# Side-chain replacements in a minibinder against adenosylmethionine decarboxylase

The target was adenosylmethionine decarboxylase from Chloroflexota, an enzyme of polyamine biosynthesis. Its sequence, which may represent a single domain, was: MLHVMLDLYGCNAELLADEALLRQVLNEYPTRIGMVKVSPVELRDIKTSNPLDDGFSGFVIIATSHISLHAWPPYGMVNIDIFSCEDFDAQETIIYAQTMFQTDDVEIHAVERALRSPRMSTKLAMQR

The site was a largely helical surface combining hydrophobic and charged side chains. The starting design, a 79-residue minibinder that faced it with two helices, was: NKKSRKRIKKELAEQYEALSPISTEVMEKAYNARKELAAAEAANSPDVEEKRAVAKMYRERYFRLRRQLAEIKEQYDAQ

In silico complex, binder last:
Amino acid sequence: MLHVMLDLYGCNAELLADEALLRQVLNEYPTRIGMVKVSPVELRDIKTSNPLDDGFSGFVIIATSHISLHAWPPYGMVNIDIFSCEDFDAQETIIYAQTMFQTDDVEIHAVERALRSPRMSTKLAMQR
Amino acid sequence: NKKSRKRIKKELAEQYEALSPISTEVMEKAYNARKELAAAEAANSPDVEEKRAVAKMYRERYFRLRRQLAEIKEQYDAQ
């Protein structure tokens, strides 16, 4: 299963505080990576005792896993998690995020996980 | 005046609804232009600088549209 994690820096704080933009991203991301959304988008305005930790947290369930997002307007930062057992184009996920949040400053982590899944056992047996 | 405030909010909401689909259209152009730029860079294409200029143009247009939407929303909320 592929897990792509994106951390975007240098984002405009007004964009990260735009709830309509964040909701649009969670609604559209599944289609952009060829995945099927199976739930409504959940998005929460998060307020804490420290205003520098104010932000938004949200997710959408897809047929094979989820996409999550955390936006931090005071820091100009967005954290995005894309986890799926279906293949997807990681470069397209990066380009979409860079377009929507208008930054080229992206930290990228990609991990193949759940290597002991019964689905992976079948793939390993066929590699001969 | 309460009636004036109600009319202003309605006009602002209508402006937002009219601009929102235009912002989405320009976002799609910005996304596609950035894809074309990435492909041109990977291929070391002779038109890479042209692709870069187009991608920059649409990113700037999209940014201005998002700011306009945010300003309309701010004015609406201030009523």

In this design, the first helix lay against target Ile95, Tyr96, Gln98 and Met100 and formed salt bridges with Arg32, Glu92 and Asp104. The second met target Asn12, Leu15, Leu21 and Gln102 and paired with Glu14, Asp18 and Asp104. All structures and effects described here came from computation, and none was measured experimentally. Each mutant was built on, and compared with, the best design so far.

1. Tyr31→Leu + Phe63→Tyr was predicted to impair binding. Binder Tyr31 had rested on target Ile95 and Tyr96, and binder Phe63 on target Asn12 and Gln102. The mutant could not be placed reliably, and the loss of one ring could not be separated from the addition of a hydroxyl to the other. The starting design was retained.

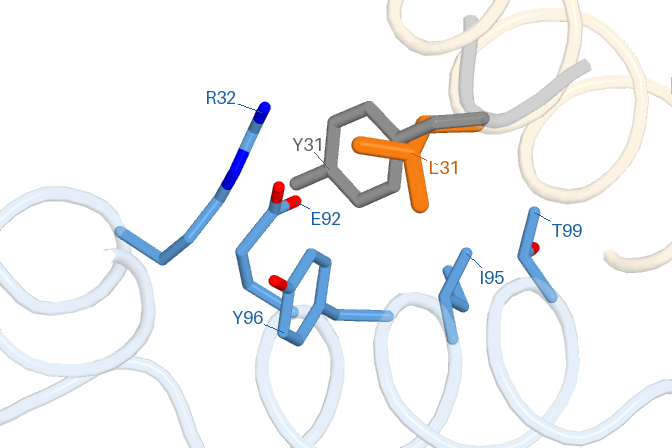
Tyr31→Leu, with the old side chain in gray, the new one in orange and target residues, including Ile95 and Tyr96, in blue. Here and below, any dashes link polar atoms that lie close in one sampled model; the text goes by what most predictions agree on, which may be fewer bonds.

2. Ala30→Ile was predicted to be tolerated, with no clear gain, and was not kept. Isoleucine packed against target Thr99, which alanine had only grazed. Elsewhere, binder Arg59 gained a hydrogen bond to target Gln102 but lost its salt bridge to Asp104, while binder Arg34 lost its hydrogen bond to target Gln98 and binder Arg66 left target Leu21. These changes may have cancelled out.

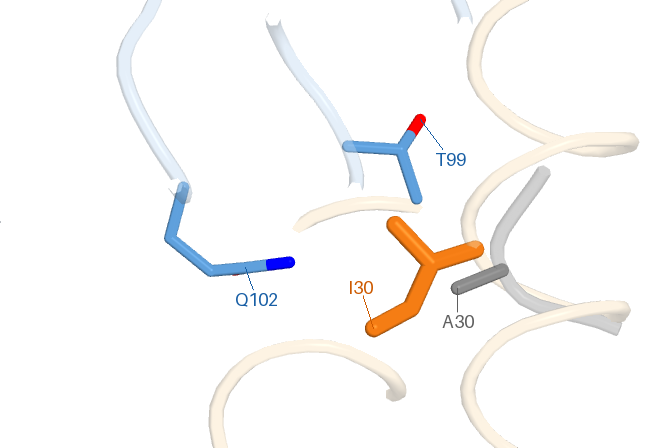
Ala30→Ile beside target Thr99 and Gln102.

3. Met27→Asp was predicted to destabilize the complex and was discarded. Methionine had lain against target Met100, and no dependable binding mode emerged for the mutant. A short, charged side chain probably suited this hydrophobic contact poorly, because removing water from a carboxylate is costly.

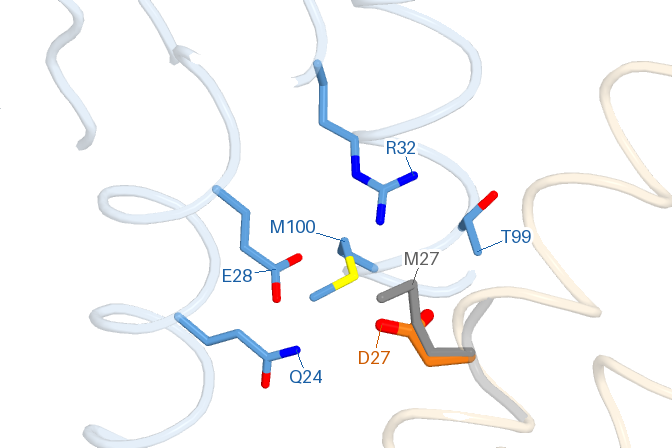
Met27→Asp, superimposed on the earlier pose, near target Glu28, Arg32 and Met100.

4. With Tyr31→Glu, predicted affinity fell, and the starting design again remained. The tyrosine ring had covered target Ile95 and Tyr96, whereas the mutant's position on the target was uncertain. Glutamate presumably could not supply the broad nonpolar face that this patch accommodated.

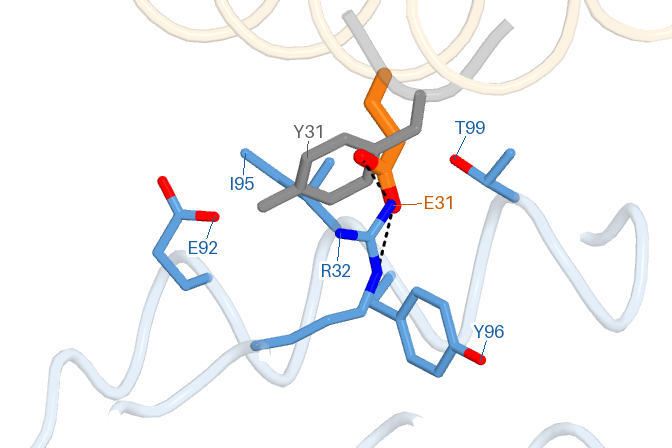
Tyr31→Glu with target Glu92, Ile95 and Tyr96.

5. Tyr62→Phe was predicted to improve binding and gave the best design so far. Tyrosine had contacted target Gln102, whereas phenylalanine lay against target Met100. Removing the hydroxyl probably allowed the ring to settle into a more hydrophobic setting.

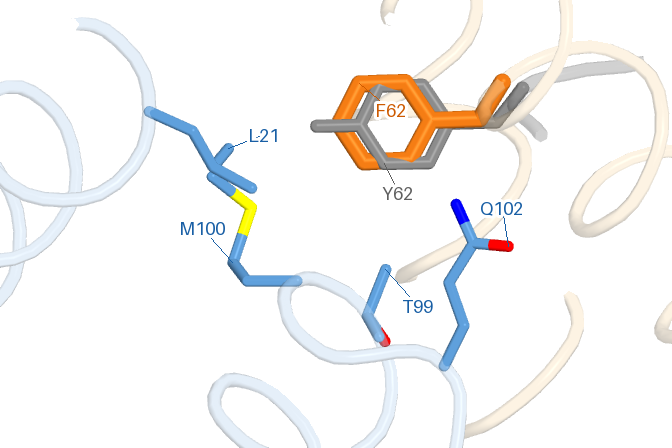
Tyr62→Phe among target Leu21, Met100 and Gln102.

6. Ala30→Ile, now combined with the inherited Phe62, was predicted to be damaging and was dropped. Isoleucine again met target Thr99, and binder Thr24 gained a hydrogen bond to target Gln24. However, binder Arg34 exchanged target Ile95 for Thr99, and binder Phe62 lost target Met100. The added bulk may have disturbed the phenylalanine's new packing, which would explain why the same replacement had earlier been neutral.

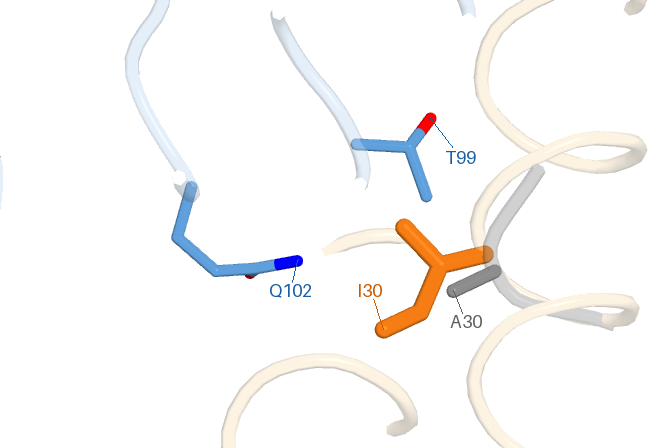
Ala30→Ile in the Phe62 design, beside target Thr99 and Gln102.

7. The Glu28→Val mutant was predicted to bind worse and was set aside. Glutamate had formed a salt bridge with target Arg32, while valine only brushed target Ile108 in a different binding arrangement. A branched hydrophobic residue may have been unsuited to this polar position, although the rearrangement prevented attribution to any one contact.

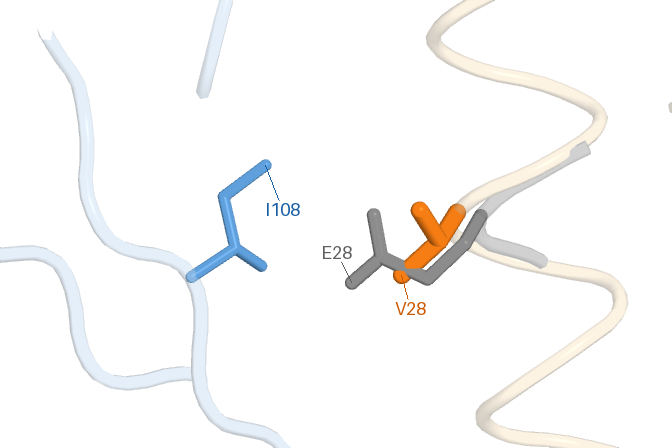
Glu28→Val near target Ile108, with the earlier binder superimposed on the new pose.

8. Lys35→His was predicted to impair binding and was not retained. Histidine preserved the contact with target Ile95 but not lysine's salt bridge to Glu92, and binder Arg66 lost its packing against target Leu15. The missing charge was not necessarily responsible, since the rigid ring may have fitted awkwardly and shifted the binder.

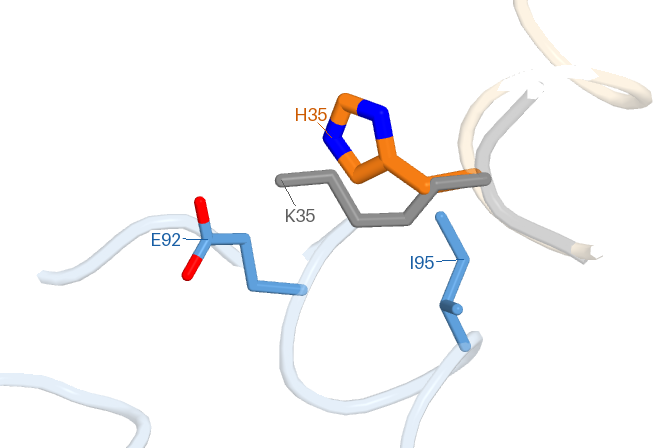
Lys35→His with target Glu92 and Ile95.

9. Met27→His was predicted to be severely damaging and was rejected. In the best design so far, methionine touched both Arg32 and Met100 of the target, but the mutant had no well-defined placement. Together with the aspartate result, this suggested a need for a flexible, nonpolar side chain at binder position 27.

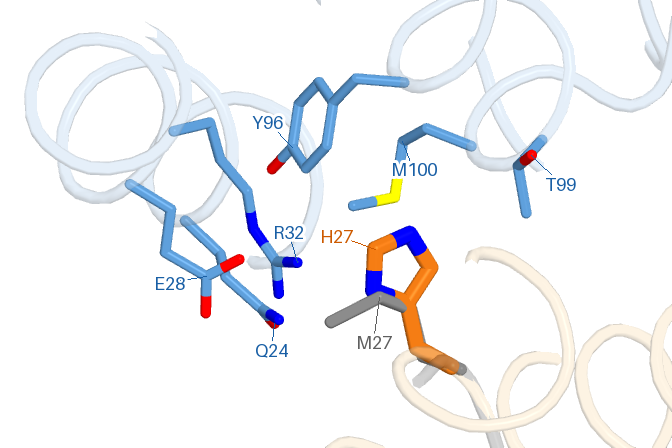
Met27→His among target Arg32, Tyr96 and Met100.

10. With Arg34→Tyr + Arg66→Ile, predicted affinity fell sharply, and neither replacement was kept. Binder Arg34 had lain along target Ile95 and Gln98 and paired with Asp104, while binder Arg66 had lain along target Leu15 and Leu21 and paired with Asp18. Each arginine had thus supplied both packing and charge. No reliable complex was obtained, and the share of each replacement was unresolved.

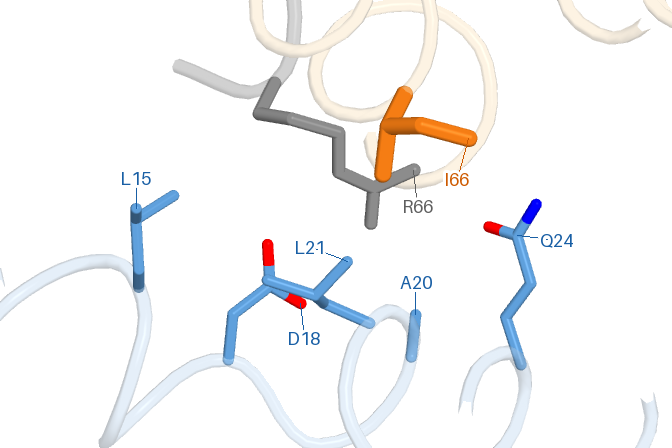
Arg66→Ile beside target Leu15, Asp18 and Leu21.

11. Arg34→Tyr alone was predicted to destabilize the complex and was also discarded. Tyrosine made only glancing contact with target Ile95 and Thr99, replacing neither arginine's packing nor its salt bridge to Asp104. The position appeared to favor a long, flexible chain with a positive tip.

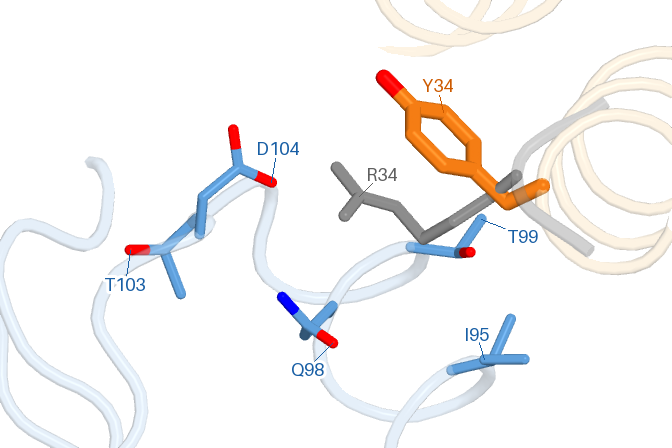
Arg34→Tyr with target Ile95, Gln98, Thr99 and Asp104.

12. Phe63→Ser was predicted to be strongly advantageous and was carried forward with Phe62. Phenylalanine had pressed against target Asn12, Leu15 and Gln102, whereas serine scarcely reached Asn12 and Gln102. Meanwhile, binder Phe62 gained packing against target Leu21, and binder Arg59 gained a backbone hydrogen bond with target Gln102. The large ring may therefore have prevented its neighbors from seating well, despite making contacts of its own.

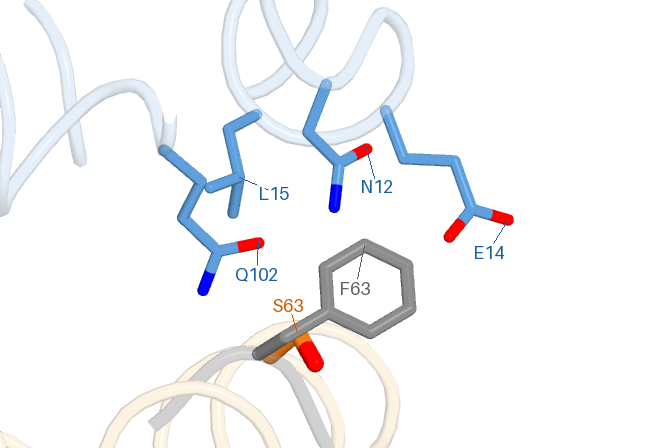
Phe63→Ser near target Asn12, Leu15 and Gln102.

13. The Arg67→Asn mutant was predicted to bind much worse and was abandoned. Arginine had formed a salt bridge with target Glu14, but the short asparagine made no persistent contact. Binder Phe62 moved from target Leu21 to Gln102, which also gained a hydrogen bond with binder Ser63 and lost its contacts with binder Arg59. The penalty may have reflected this wider shift of the second helix as much as the lost charge.

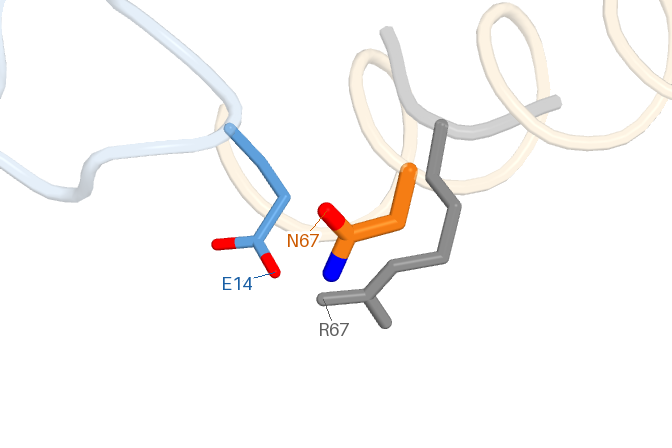
Arg67→Asn opposite target Glu14.

14. Glu28→Tyr + Arg34→Lys was predicted to impair binding greatly and was not adopted. Binder Glu28 had paired with target Arg32, although it also lay near the like charge of the target's own Glu28. Binder Arg34 had engaged target Ile95, Gln98 and Asp104. Lysine conserved the positive charge, yet the mutant found no convincing orientation, and neither replacement could be singled out as the cause.

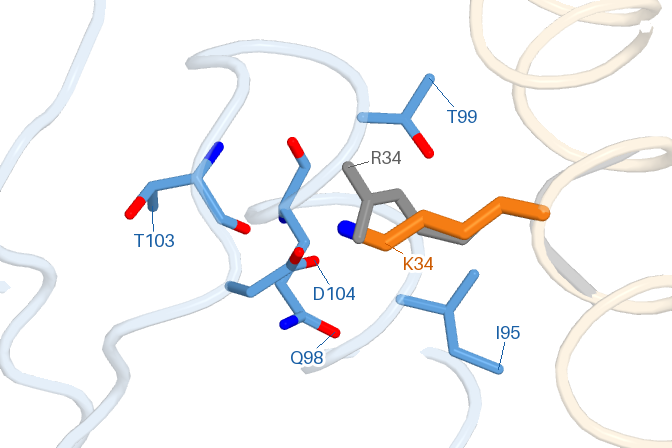
Arg34→Lys, superimposed on the earlier pose, with target Ile95, Gln98 and Asp104.

15. With Thr24→Asn + Arg59→Gly, predicted affinity rose, and both replacements entered the best design so far. Threonine had only skimmed target Gln24 and Glu28, whereas the asparagine amide hydrogen-bonded to Gln24. Glycine gave up arginine's packing and backbone hydrogen bond with target Gln102. In addition, the Glu28 residues of binder and target were no longer close, and binder Arg34 shifted from target Ile95 to Thr99. The new hydrogen bond and reduced repulsion may have helped, but neither replacement was tested alone.

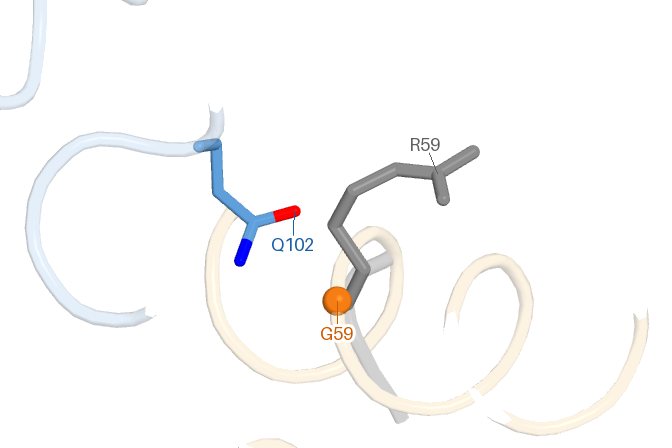
Arg59→Gly beside target Gln102.

16. Tyr31→Phe + Arg67→Gln was predicted to be tolerated, without benefit, and was not carried forward. Phenylalanine kept the ring's contacts with target Ile95, Tyr96 and Thr99 and added Glu92, suggesting that the hydroxyl was dispensable. Glutamine lost the salt bridge to target Glu14 but stayed marginally in touch with it. Either this longer amide was less disruptive than asparagine, or a gain at binder position 31 masked its cost.

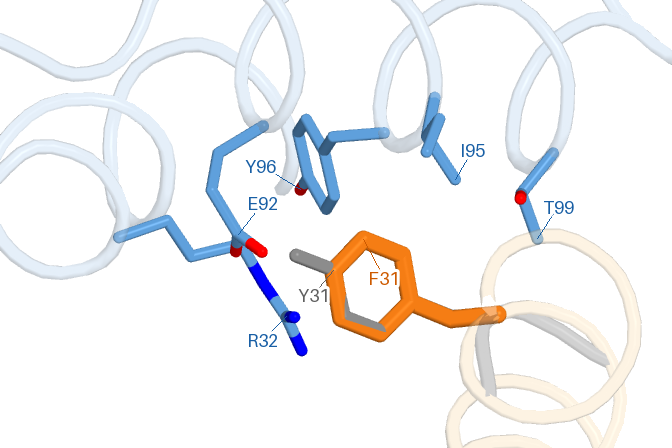
Tyr31→Phe among target Glu92, Ile95, Tyr96 and Thr99.

17. Lys35→Val left predicted affinity essentially unchanged, so lysine stayed. Valine maintained the packing against target Ile95 without the salt bridge to Glu92. Because histidine had lost the same bridge and fared worse, fit against Ile95 seemed more important here than charge.

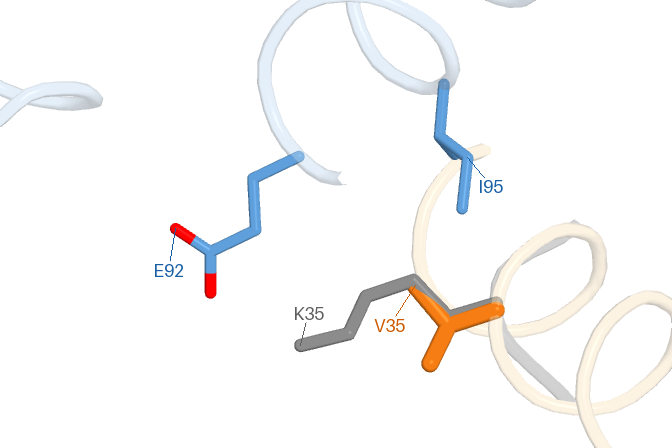
Lys35→Val with target Glu92 and Ile95.

18. Glu28→Asp was predicted to be neutral, and glutamate was retained. The shorter side chain hardly reached target Arg32, and the salt bridge disappeared. Set beside the valine result, this suggested that acidic or polar character mattered more at this position than a close ion pair.

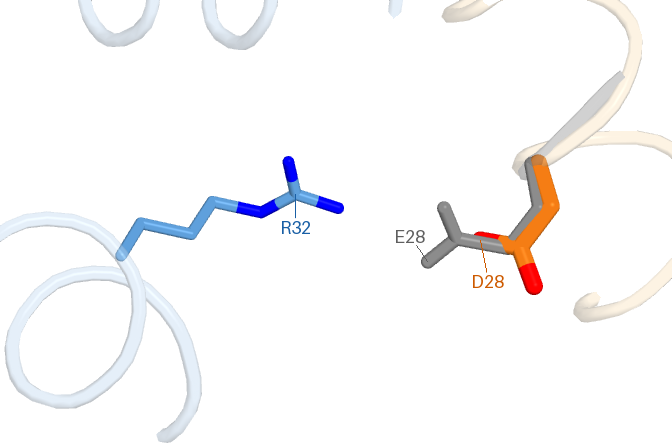
Glu28→Asp opposite target Arg32.

The best design overall was mutant 15, which carried Thr24→Asn + Arg59→Gly + Tyr62→Phe + Phe63→Ser. It was predicted to bind far better than the starting design, and its interface was modelled with confidence. Its sequence was: NKKSRKRIKKELAEQYEALSPISNEVMEKAYNARKELAAAEAANSPDVEEKRAVAKMYGERFSRLRRQLAEIKEQYDAQ

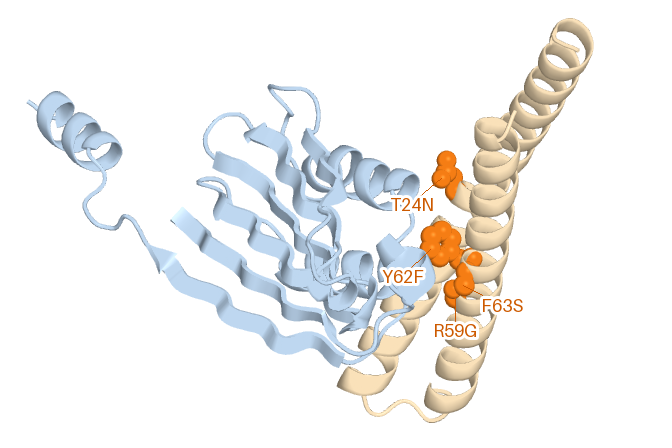
The final complex, with the target in pale blue, the binder in pale orange and side chains that differ from the start as orange spheres.

On the binder's first helix, the predictions favored a flexible hydrophobic residue at position 27 against target Met100, an aromatic ring at 31 over target Ile95 and Tyr96, and arginine at 34 reaching target Asp104. Either acidic residue served at 28, and either lysine or valine at 35. On the second helix, they favored phenylalanine at 62 against target Leu21 and Met100, with a small serine beside it at 63. Arginines at 66 and 67 faced target Asp18 and Glu14, although the former was never varied alone. Binder Asn24 and Gly59 were favored as a pair. The predictions argued against polar or charged residues at 27, glutamate at 31, valine at 28, tyrosine at 34, histidine at 35 and asparagine at 67, and against bulk at 30 or 63 that could interfere with the packing of binder Phe62.